Design review of a nanobody against a RelE/ParE family toxin

The target is a bacterial type II toxin-antitoxin system RelE/ParE family toxin.

Target sequence: MEGKVIQVILSSEAENFVRLQSLKTQQKIAYNIRKLECGVMDKELFKKLENSEIWELRTLFNGICYRLFAFWDTDKRTLVVATHGIIKKTSKIPKKEIEKAESIRKEYFNNKKIKL

Starting nanobody, numbered sequentially rather than by an antibody scheme: EVQLVESGGGLVQPGGSLRLSCAASGRTFGTFISAWYRQAPGKGRELVAGITFTGSTNYADSVKGRFTISRDNAKNTLYLQMNSLRPEDTAVYYCAALTLDPPPDDDGFYELYDYWGQGTLVTVSS

Computed backbone of the complex, before any changes:
């Protein structure tokens, strides 16, 4: 697609979360992933979490708040890695989910250091 | 790679029926989202019907109650049963599959991909 300036990749867990949603929700999340790929970065779409290297891709559909947690690759500044997804049921993201995303991020970077 | 080939289009009278087929090679239709789109002359492409890997379906309001999307995983084939056809259903119909596929190096990550067929023409006229 012309205009793609960011690569977005999803872990198996993030992919599975998307696949479990209704068709219209999957289409809305996919549309938002494509907006991010094209460089759309407003805070209603993609927002950095306070005191964390974790970002959230935000999707609102039929009053339900979906979140894909993600982080930027430090070596490839145009690469975003989605860790997992949740349906947000309260006004705050559970700290446990942020910690999970951080753990996945650390494992990602540790695996990049391992010679194959 | 996924390749999608539509068939079953043709000329039909108003009130008639057609069944479109979309054969997939290289994978099954049960992996993510499969859909039918259509494009009338001079108009944009619009979603007609979709089906997820779990079998959940959705339809454009203009076709609800008349069209049915289904799939046969054993044949790797997606179907669109079109009943009570109207002249406004005249369009080229496209089979599409939206997948999250691994990149070539297969590090356990997925990327968003669209696969499209070349289309099959449906004409509804007397």
């Amino acid at each position: 697609m012309e205009g793609k300036v960011i690569q977005v990749i999803l872990s198996s867990e993030a992919e599975n979360f998307v696949r479990l949603q209704s068709l219209k929700t999957q289409q809305k999340i996919a549309y938002n992933i494509r907006k991010l790929e094209c460089g759309v970065m407003d805070k209603e779409l993609f927002k950095k979490l306070e005191n964390s290297e974790i970002w959230e891709l935000r999707t609102l559909f039929n009053g339900i708040c979906y979140r894909l947690f993600a982080f930027w690759d430090t070596d490839k500044r145009t690469l975003v890695v989605a860790t997992h997804g949740i349906i947000k049921k309260t006004s705050k993201i559970p700290k446990k989910e942020i910690e999970k995303a951080e753990s996945i991020r650390k494992e990602y970077f540790n695996n990049k250091k391992i010679k194959l | 790679e996924v390749q999608l080939v539509e068939s079953g289009g043709g000329l039909v009278q108003p009130g008639g029926s057609l069944r479109l087929s979309c054969a997939a090679s290289g994978r099954t239709f049960g992996t993510f989202i499969s859909a039918w789109y259509r494009q009338a002359p001079g108009k944009g492409r619009e979603l007609v019907a979709g089906i997820t890997f779990t079998g959940s379906t959705n339809y454009a309001d203009s076709v609800k109650g008349r069209f049915t999307i289904s799939r046969d995983n054993a044949k790797n084939t997606l179907y669109l049963q079109m009943n009570s056809l109207r002249p406004e259903d005249t369009a080229v119909y496209y089979c599409a599959a939206l997948t999250l596929d691994p990149p070539p190096d297969d590090d356990g990550f997925y990327e968003l991909y669209d696969y499209w067929g070349q289309g099959t023409l449906v004409t509804v006229s007397s």

Nothing here was measured; all structures and binding effects are computational predictions.

The first variant carries T52M in CDR2, where the binder's Thr52 rests against target Leu23. As long as T52M is included, the binder is predicted to fall far short of the starting design, which remains the template. The variant has no reliable pose, possibly because methionine is too long for this space.

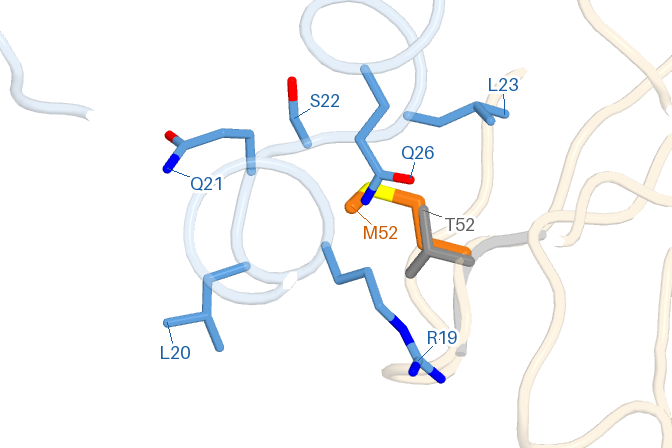
T52M overlaid on the earlier pose near target Arg19, Leu23 and Gln26, with the old side chain gray, the new one orange and target residues blue. Here and below, any dashes link polar atoms that lie close in one sampled model; only those that persist from model to model count as bonds in the text.

D114Q replaces a CDR3 aspartate that forms a salt bridge with target Arg34. If D114Q is tested, it should come out far behind the template. No convincing complex emerges, and the likely cause is that neutral glutamine cannot supply the opposing charge.

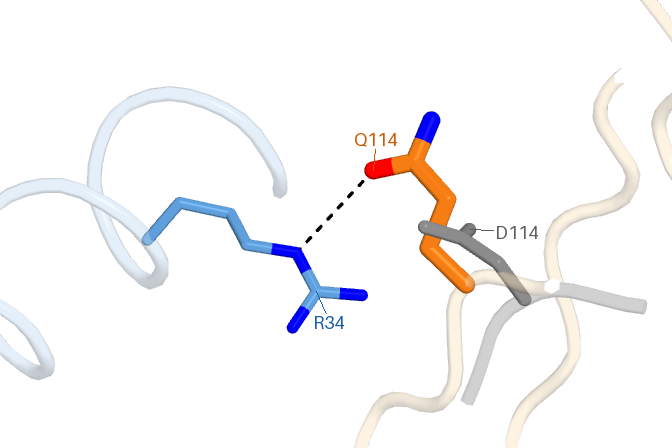
D114Q beside target Arg34.

N58D changes a CDR2 asparagine lying against target Leu23 and Lys24. The binder with N58D is expected to bind more avidly than the template. Asp58 adds a salt bridge to Lys24, which probably explains the gain, since aspartate brings charge with little change in shape. Although binder Phe32 loses its contact with target Arg19, this variant becomes the template.

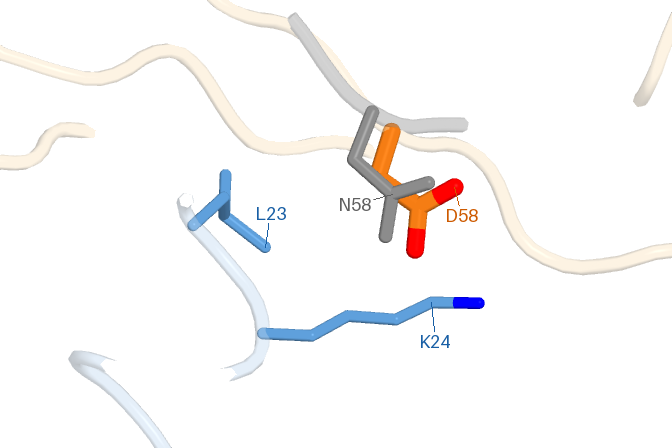
N58D with target Leu23 and Lys24.

P102G removes a CDR3 proline that has no consistent contact with the target. In silico, P102G should lower affinity. Gly102 makes no lasting contact either, though binder Gly108 gains a backbone-to-backbone hydrogen bond with target Ser12. The contacts do not explain the loss; glycine may make the loop too flexible.

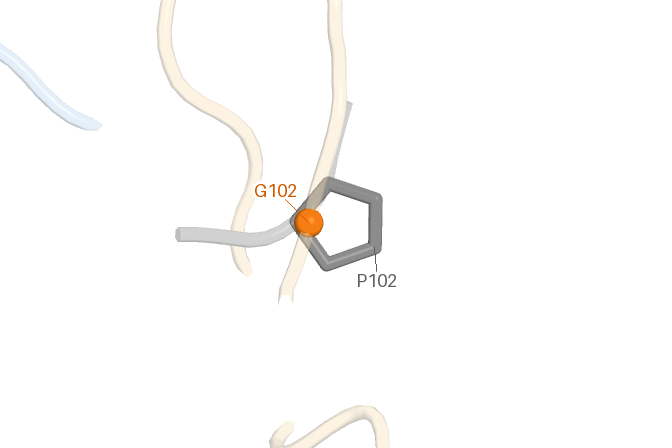
P102G, with no target residue near enough to draw.

D114N puts a similarly sized amide in place of the aspartate paired with target Arg34. Predicted binding by this variant trails that of the template by a wide margin. Asn114 has no steady partner, and binder Leu112 also loses its packing and backbone hydrogen bond to Arg34. Size alone is apparently no substitute for charge.

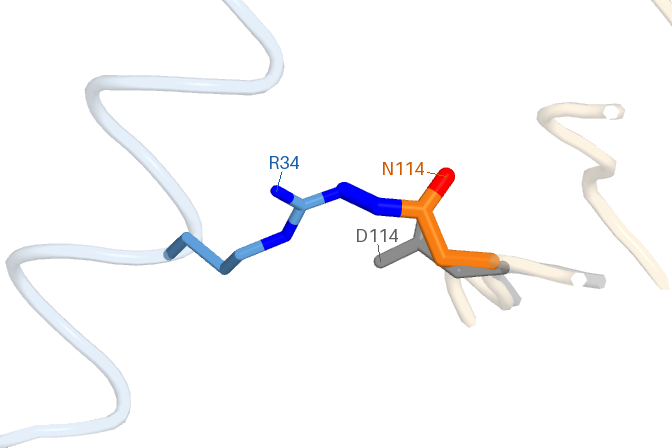
D114N beside target Arg34.

E111G strips the side chain from a CDR3 glutamate that forms a salt bridge with target Lys4, packs and hydrogen bonds with target Gln7, and sits near like-charged target Glu37. As long as E111G is included, the binder is expected to underperform the template. Gly111 only grazes target Val8. Elsewhere, binder Phe32 regains target Arg19 and binder Gly108 bonds to the backbone of target Ser12, while binder Leu100 leaves target Val18. Losing glutamate's polar contacts seems to outweigh any relief from repulsion.

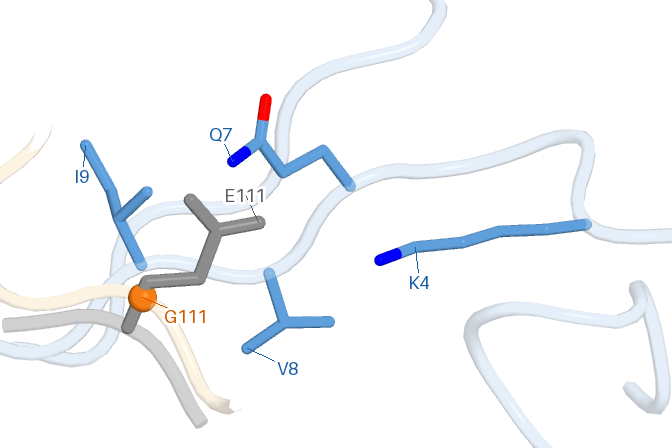
E111G with target Lys4, Gln7, Val8 and Ile9.

F109T alters a CDR3 phenylalanine nestled among target Ile9, Leu10, Ser11 and Tyr108. If F109T is tested, it should come out behind the template. Thr109 reaches only Ile9, suggesting that a small polar side chain cannot cover this largely hydrophobic patch.

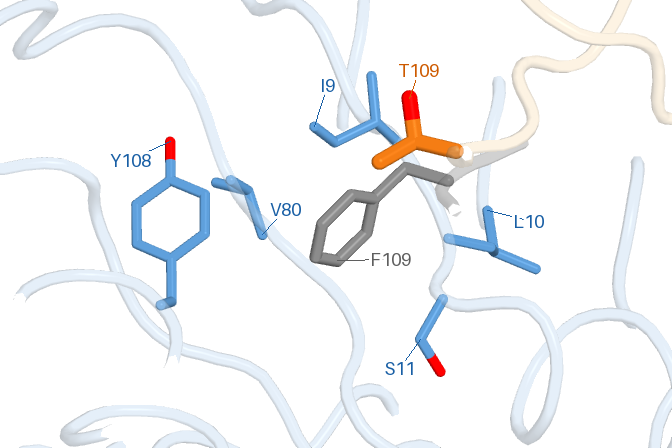
F109T with target Ile9, Leu10, Ser11 and Tyr108.

D114L exchanges the acidic partner of target Arg34 for a hydrophobic residue. The binder with D114L is predicted to bind far less avidly than the template. It cannot be placed with confidence. Leucine, glutamine and asparagine all lack the negative charge, which points to the lost salt bridge as the shared cause.

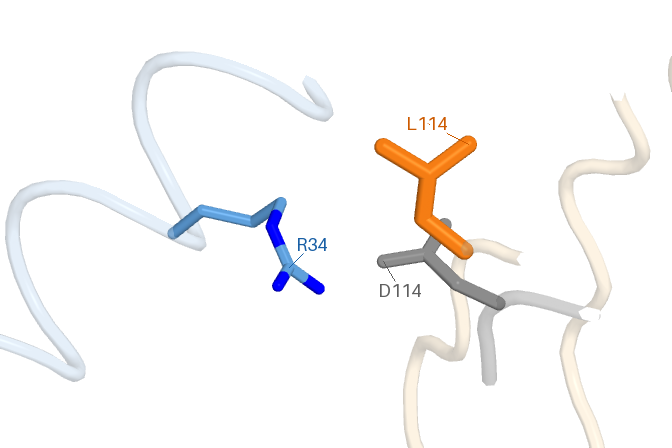
D114L beside target Arg34.

F32L changes a CDR1 phenylalanine that makes no stable target contact in the template. In silico, F32L should raise affinity substantially. Leu32 settles against target Arg19, the backbone of binder Gly30 gains a hydrogen bond to that arginine, and the binder's framework Tyr37 gains one to target Gln27. The smaller side chain may let the loop seat more closely. This variant, which retains N58D, becomes the template.

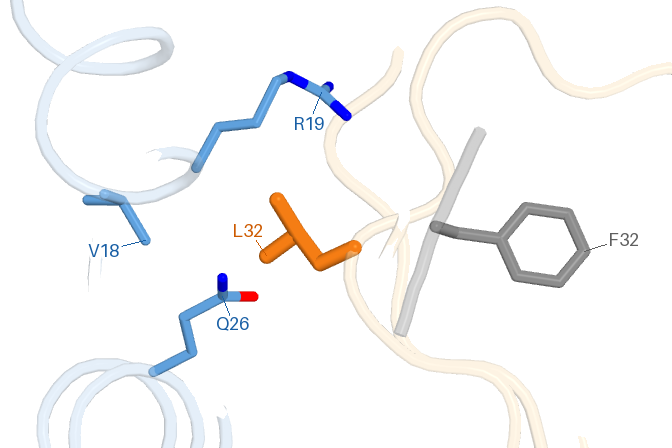
F32L with target Val18, Arg19 and Gln26.

L112Y replaces a CDR3 leucine that lies against target Ala30, Ile33 and Arg34 and hydrogen bonds to Arg34 through its backbone. Computed binding by this variant falls far below that of the template. There is no dependable pose, perhaps because tyrosine is too bulky for this face of the target helix.

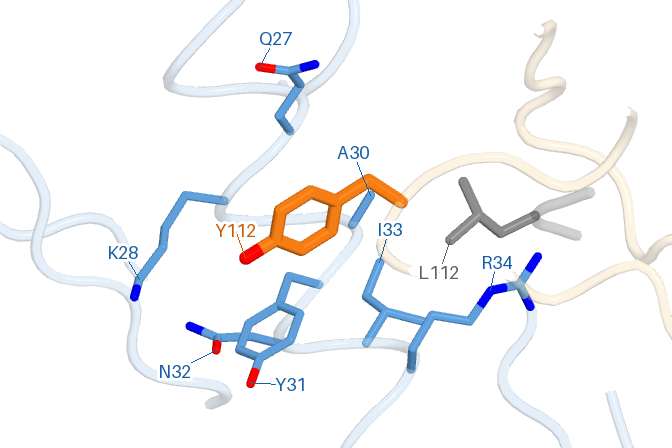
L112Y overlaid on the earlier pose near target Ala30, Ile33 and Arg34.

L32K introduces a positive charge where binder Leu32 meets target Arg19. As long as L32K is included, the binder is predicted to do far worse than the template. Its position on the target becomes uncertain. Lysine plausibly repels the arginine while giving up leucine's compact packing.

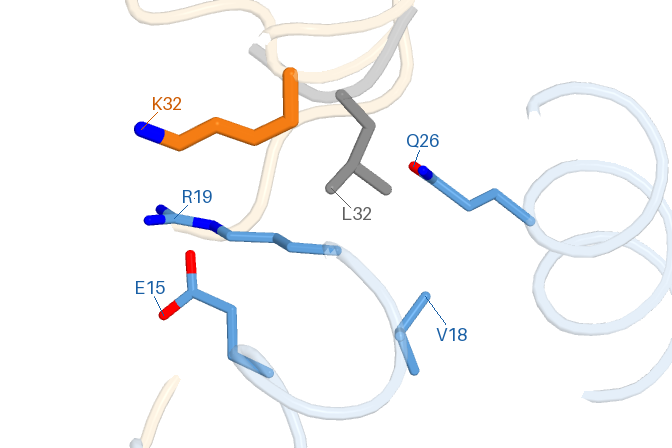
L32K with target Glu15, Val18, Arg19 and Gln26.

I51N changes a CDR2 isoleucine that only brushes target Leu23. If I51N is tested, it should rank behind the template. Asn51 is just as peripheral, but binder Gly30 and Thr31 lose their backbone hydrogen bonds to target Arg19, and binder Tyr37 loses its bond to target Gln27. Isoleucine may support the fold that positions these residues.

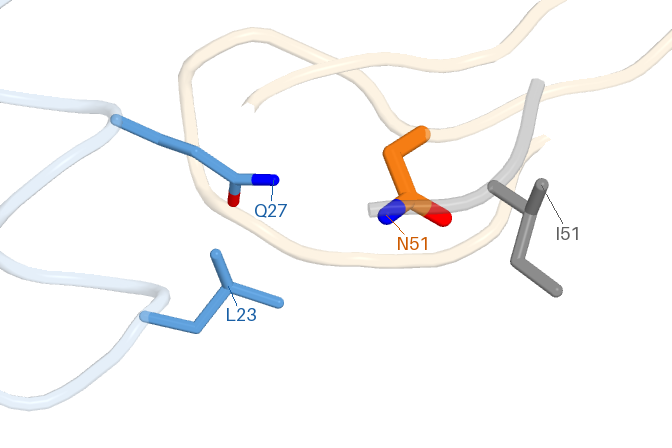
I51N near target Leu23 and Gln27, with the old binder overlaid on the new pose.

F109I substitutes an aliphatic side chain for the ring that now touches target Ile9, Leu10, Ser11, Val81 and Tyr108. The binder with F109I is expected to bind less avidly than the template. Like threonine, isoleucine keeps only Ile9, so the patch appears to need the ring's breadth and not merely hydrophobicity.

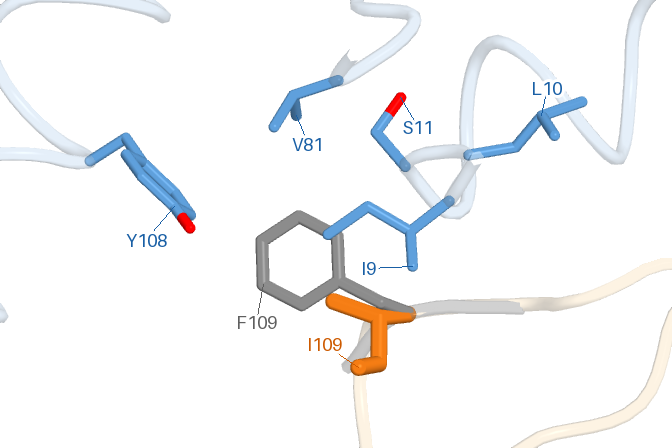
F109I with target Ile9, Leu10, Ser11, Val81 and Tyr108.

Y110H alters a CDR3 tyrosine that pairs backbone to backbone with target Leu10 and covers target Ser11, Ser12 and Glu15. In silico, Y110H should lower affinity. His110 keeps the backbone pairing and the Glu15 contact, adding a hydrogen bond there, but leaves both serines. Binder Gly30 also loses its bond to target Arg19, and binder Leu100 its contact with target Val18. The new bond probably cannot repay these losses.

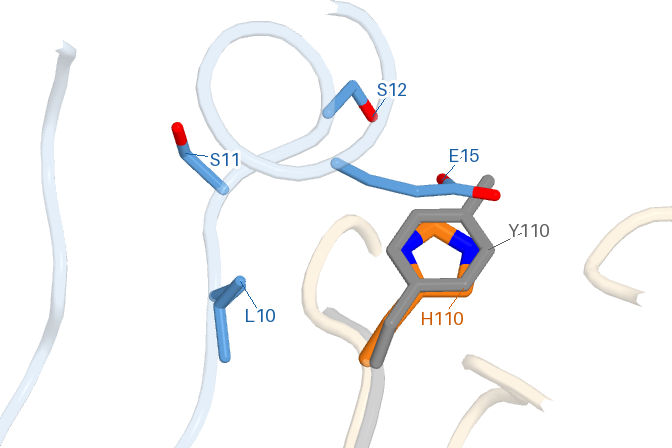
Y110H with target Leu10, Ser11, Ser12 and Glu15.

L112P places proline where leucine contacts target Ala30, Ile33 and Arg34. Modelled binding by this variant lags far behind that of the template. No trustworthy pose is found. Proline lacks leucine's reach and may distort the backbone that bonds to Arg34; together with the tyrosine result, this suggests a site particular about shape.

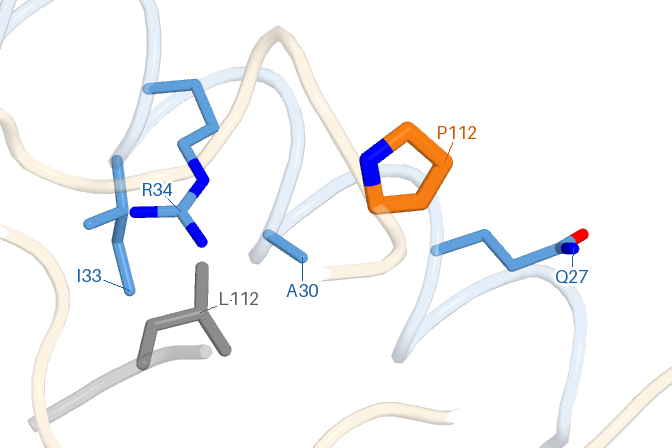
L112P overlaid on the earlier pose near target Gln27, Ala30, Ile33 and Arg34.

T52F puts an aromatic ring where threonine touches target Leu23. As long as T52F is included, the binder is expected to underperform the template severely. As with methionine, the complex is left unresolved, consistent with too little room for a large side chain.

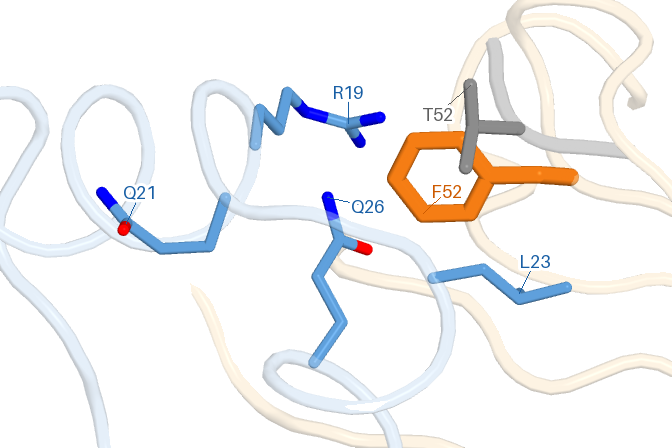
T52F overlaid on the earlier pose near target Arg19, Gln21, Leu23 and Gln26.

G50F adds a ring to a CDR2 glycine in marginal contact with target Leu23. If G50F is tested, it should come out far behind the template. Phe50 does pack against target Leu23 and Gln27, but the hydrogen bonds from binder Gly30 and Thr31 to target Arg19, and from binder Tyr37 to Gln27, disappear. The ring may wedge the surfaces apart.

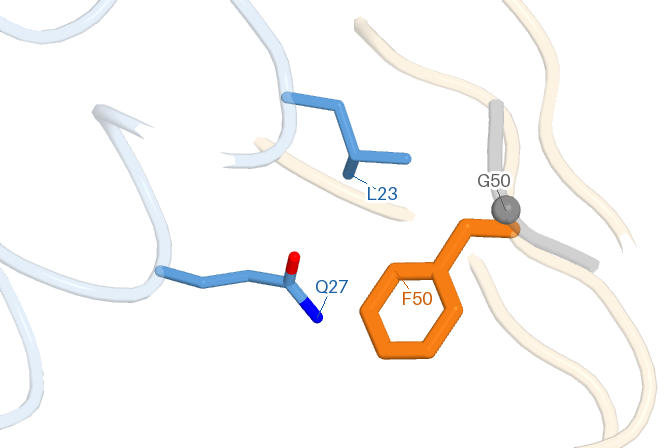
G50F with target Leu23 and Gln27.

The best design combines N58D and F32L. It has a confidently modelled interface and is predicted to be far better than the start.

Final sequence: EVQLVESGGGLVQPGGSLRLSCAASGRTFGTLISAWYRQAPGKGRELVAGITFTGSTDYADSVKGRFTISRDNAKNTLYLQMNSLRPEDTAVYYCAALTLDPPPDDDGFYELYDYWGQGTLVTVSS

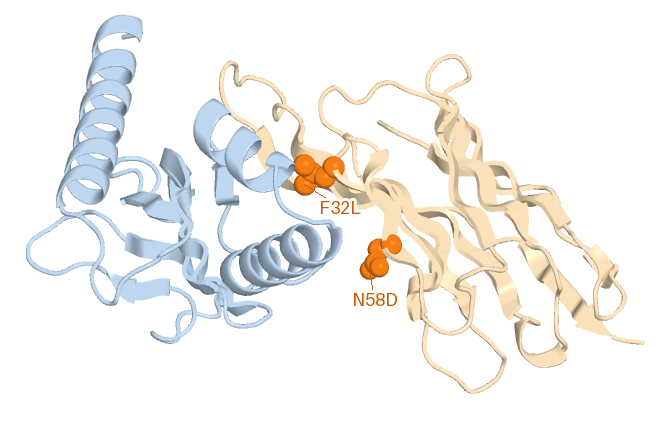
The whole final complex, with the target pale blue, the binder pale orange and the side chains changed by F32L and N58D as orange spheres.

The predictions favor acidic binder residues facing the target's basic ones: Asp114 against Arg34 above all, with Asp58 against Lys24 and Glu111 against Lys4. In CDR3 they favor broad aromatic rings at Phe109 and Tyr110, over the target stretch from Ile9 to Glu15, and leucine at 112 against the helix bearing target Ala30, Ile33 and Arg34. In CDR1 they favor a medium-sized nonpolar residue, Leu32, beside target Arg19, with the neighboring backbone hydrogen bonded to that arginine.

They argue against neutralizing binder position 114, adding bulk at 50 or 52, placing a positive charge at 32, and using tyrosine or proline at 112. They also favor keeping binder Ile51 and Pro102, which have little direct contact with the target but may hold the binding loops in shape.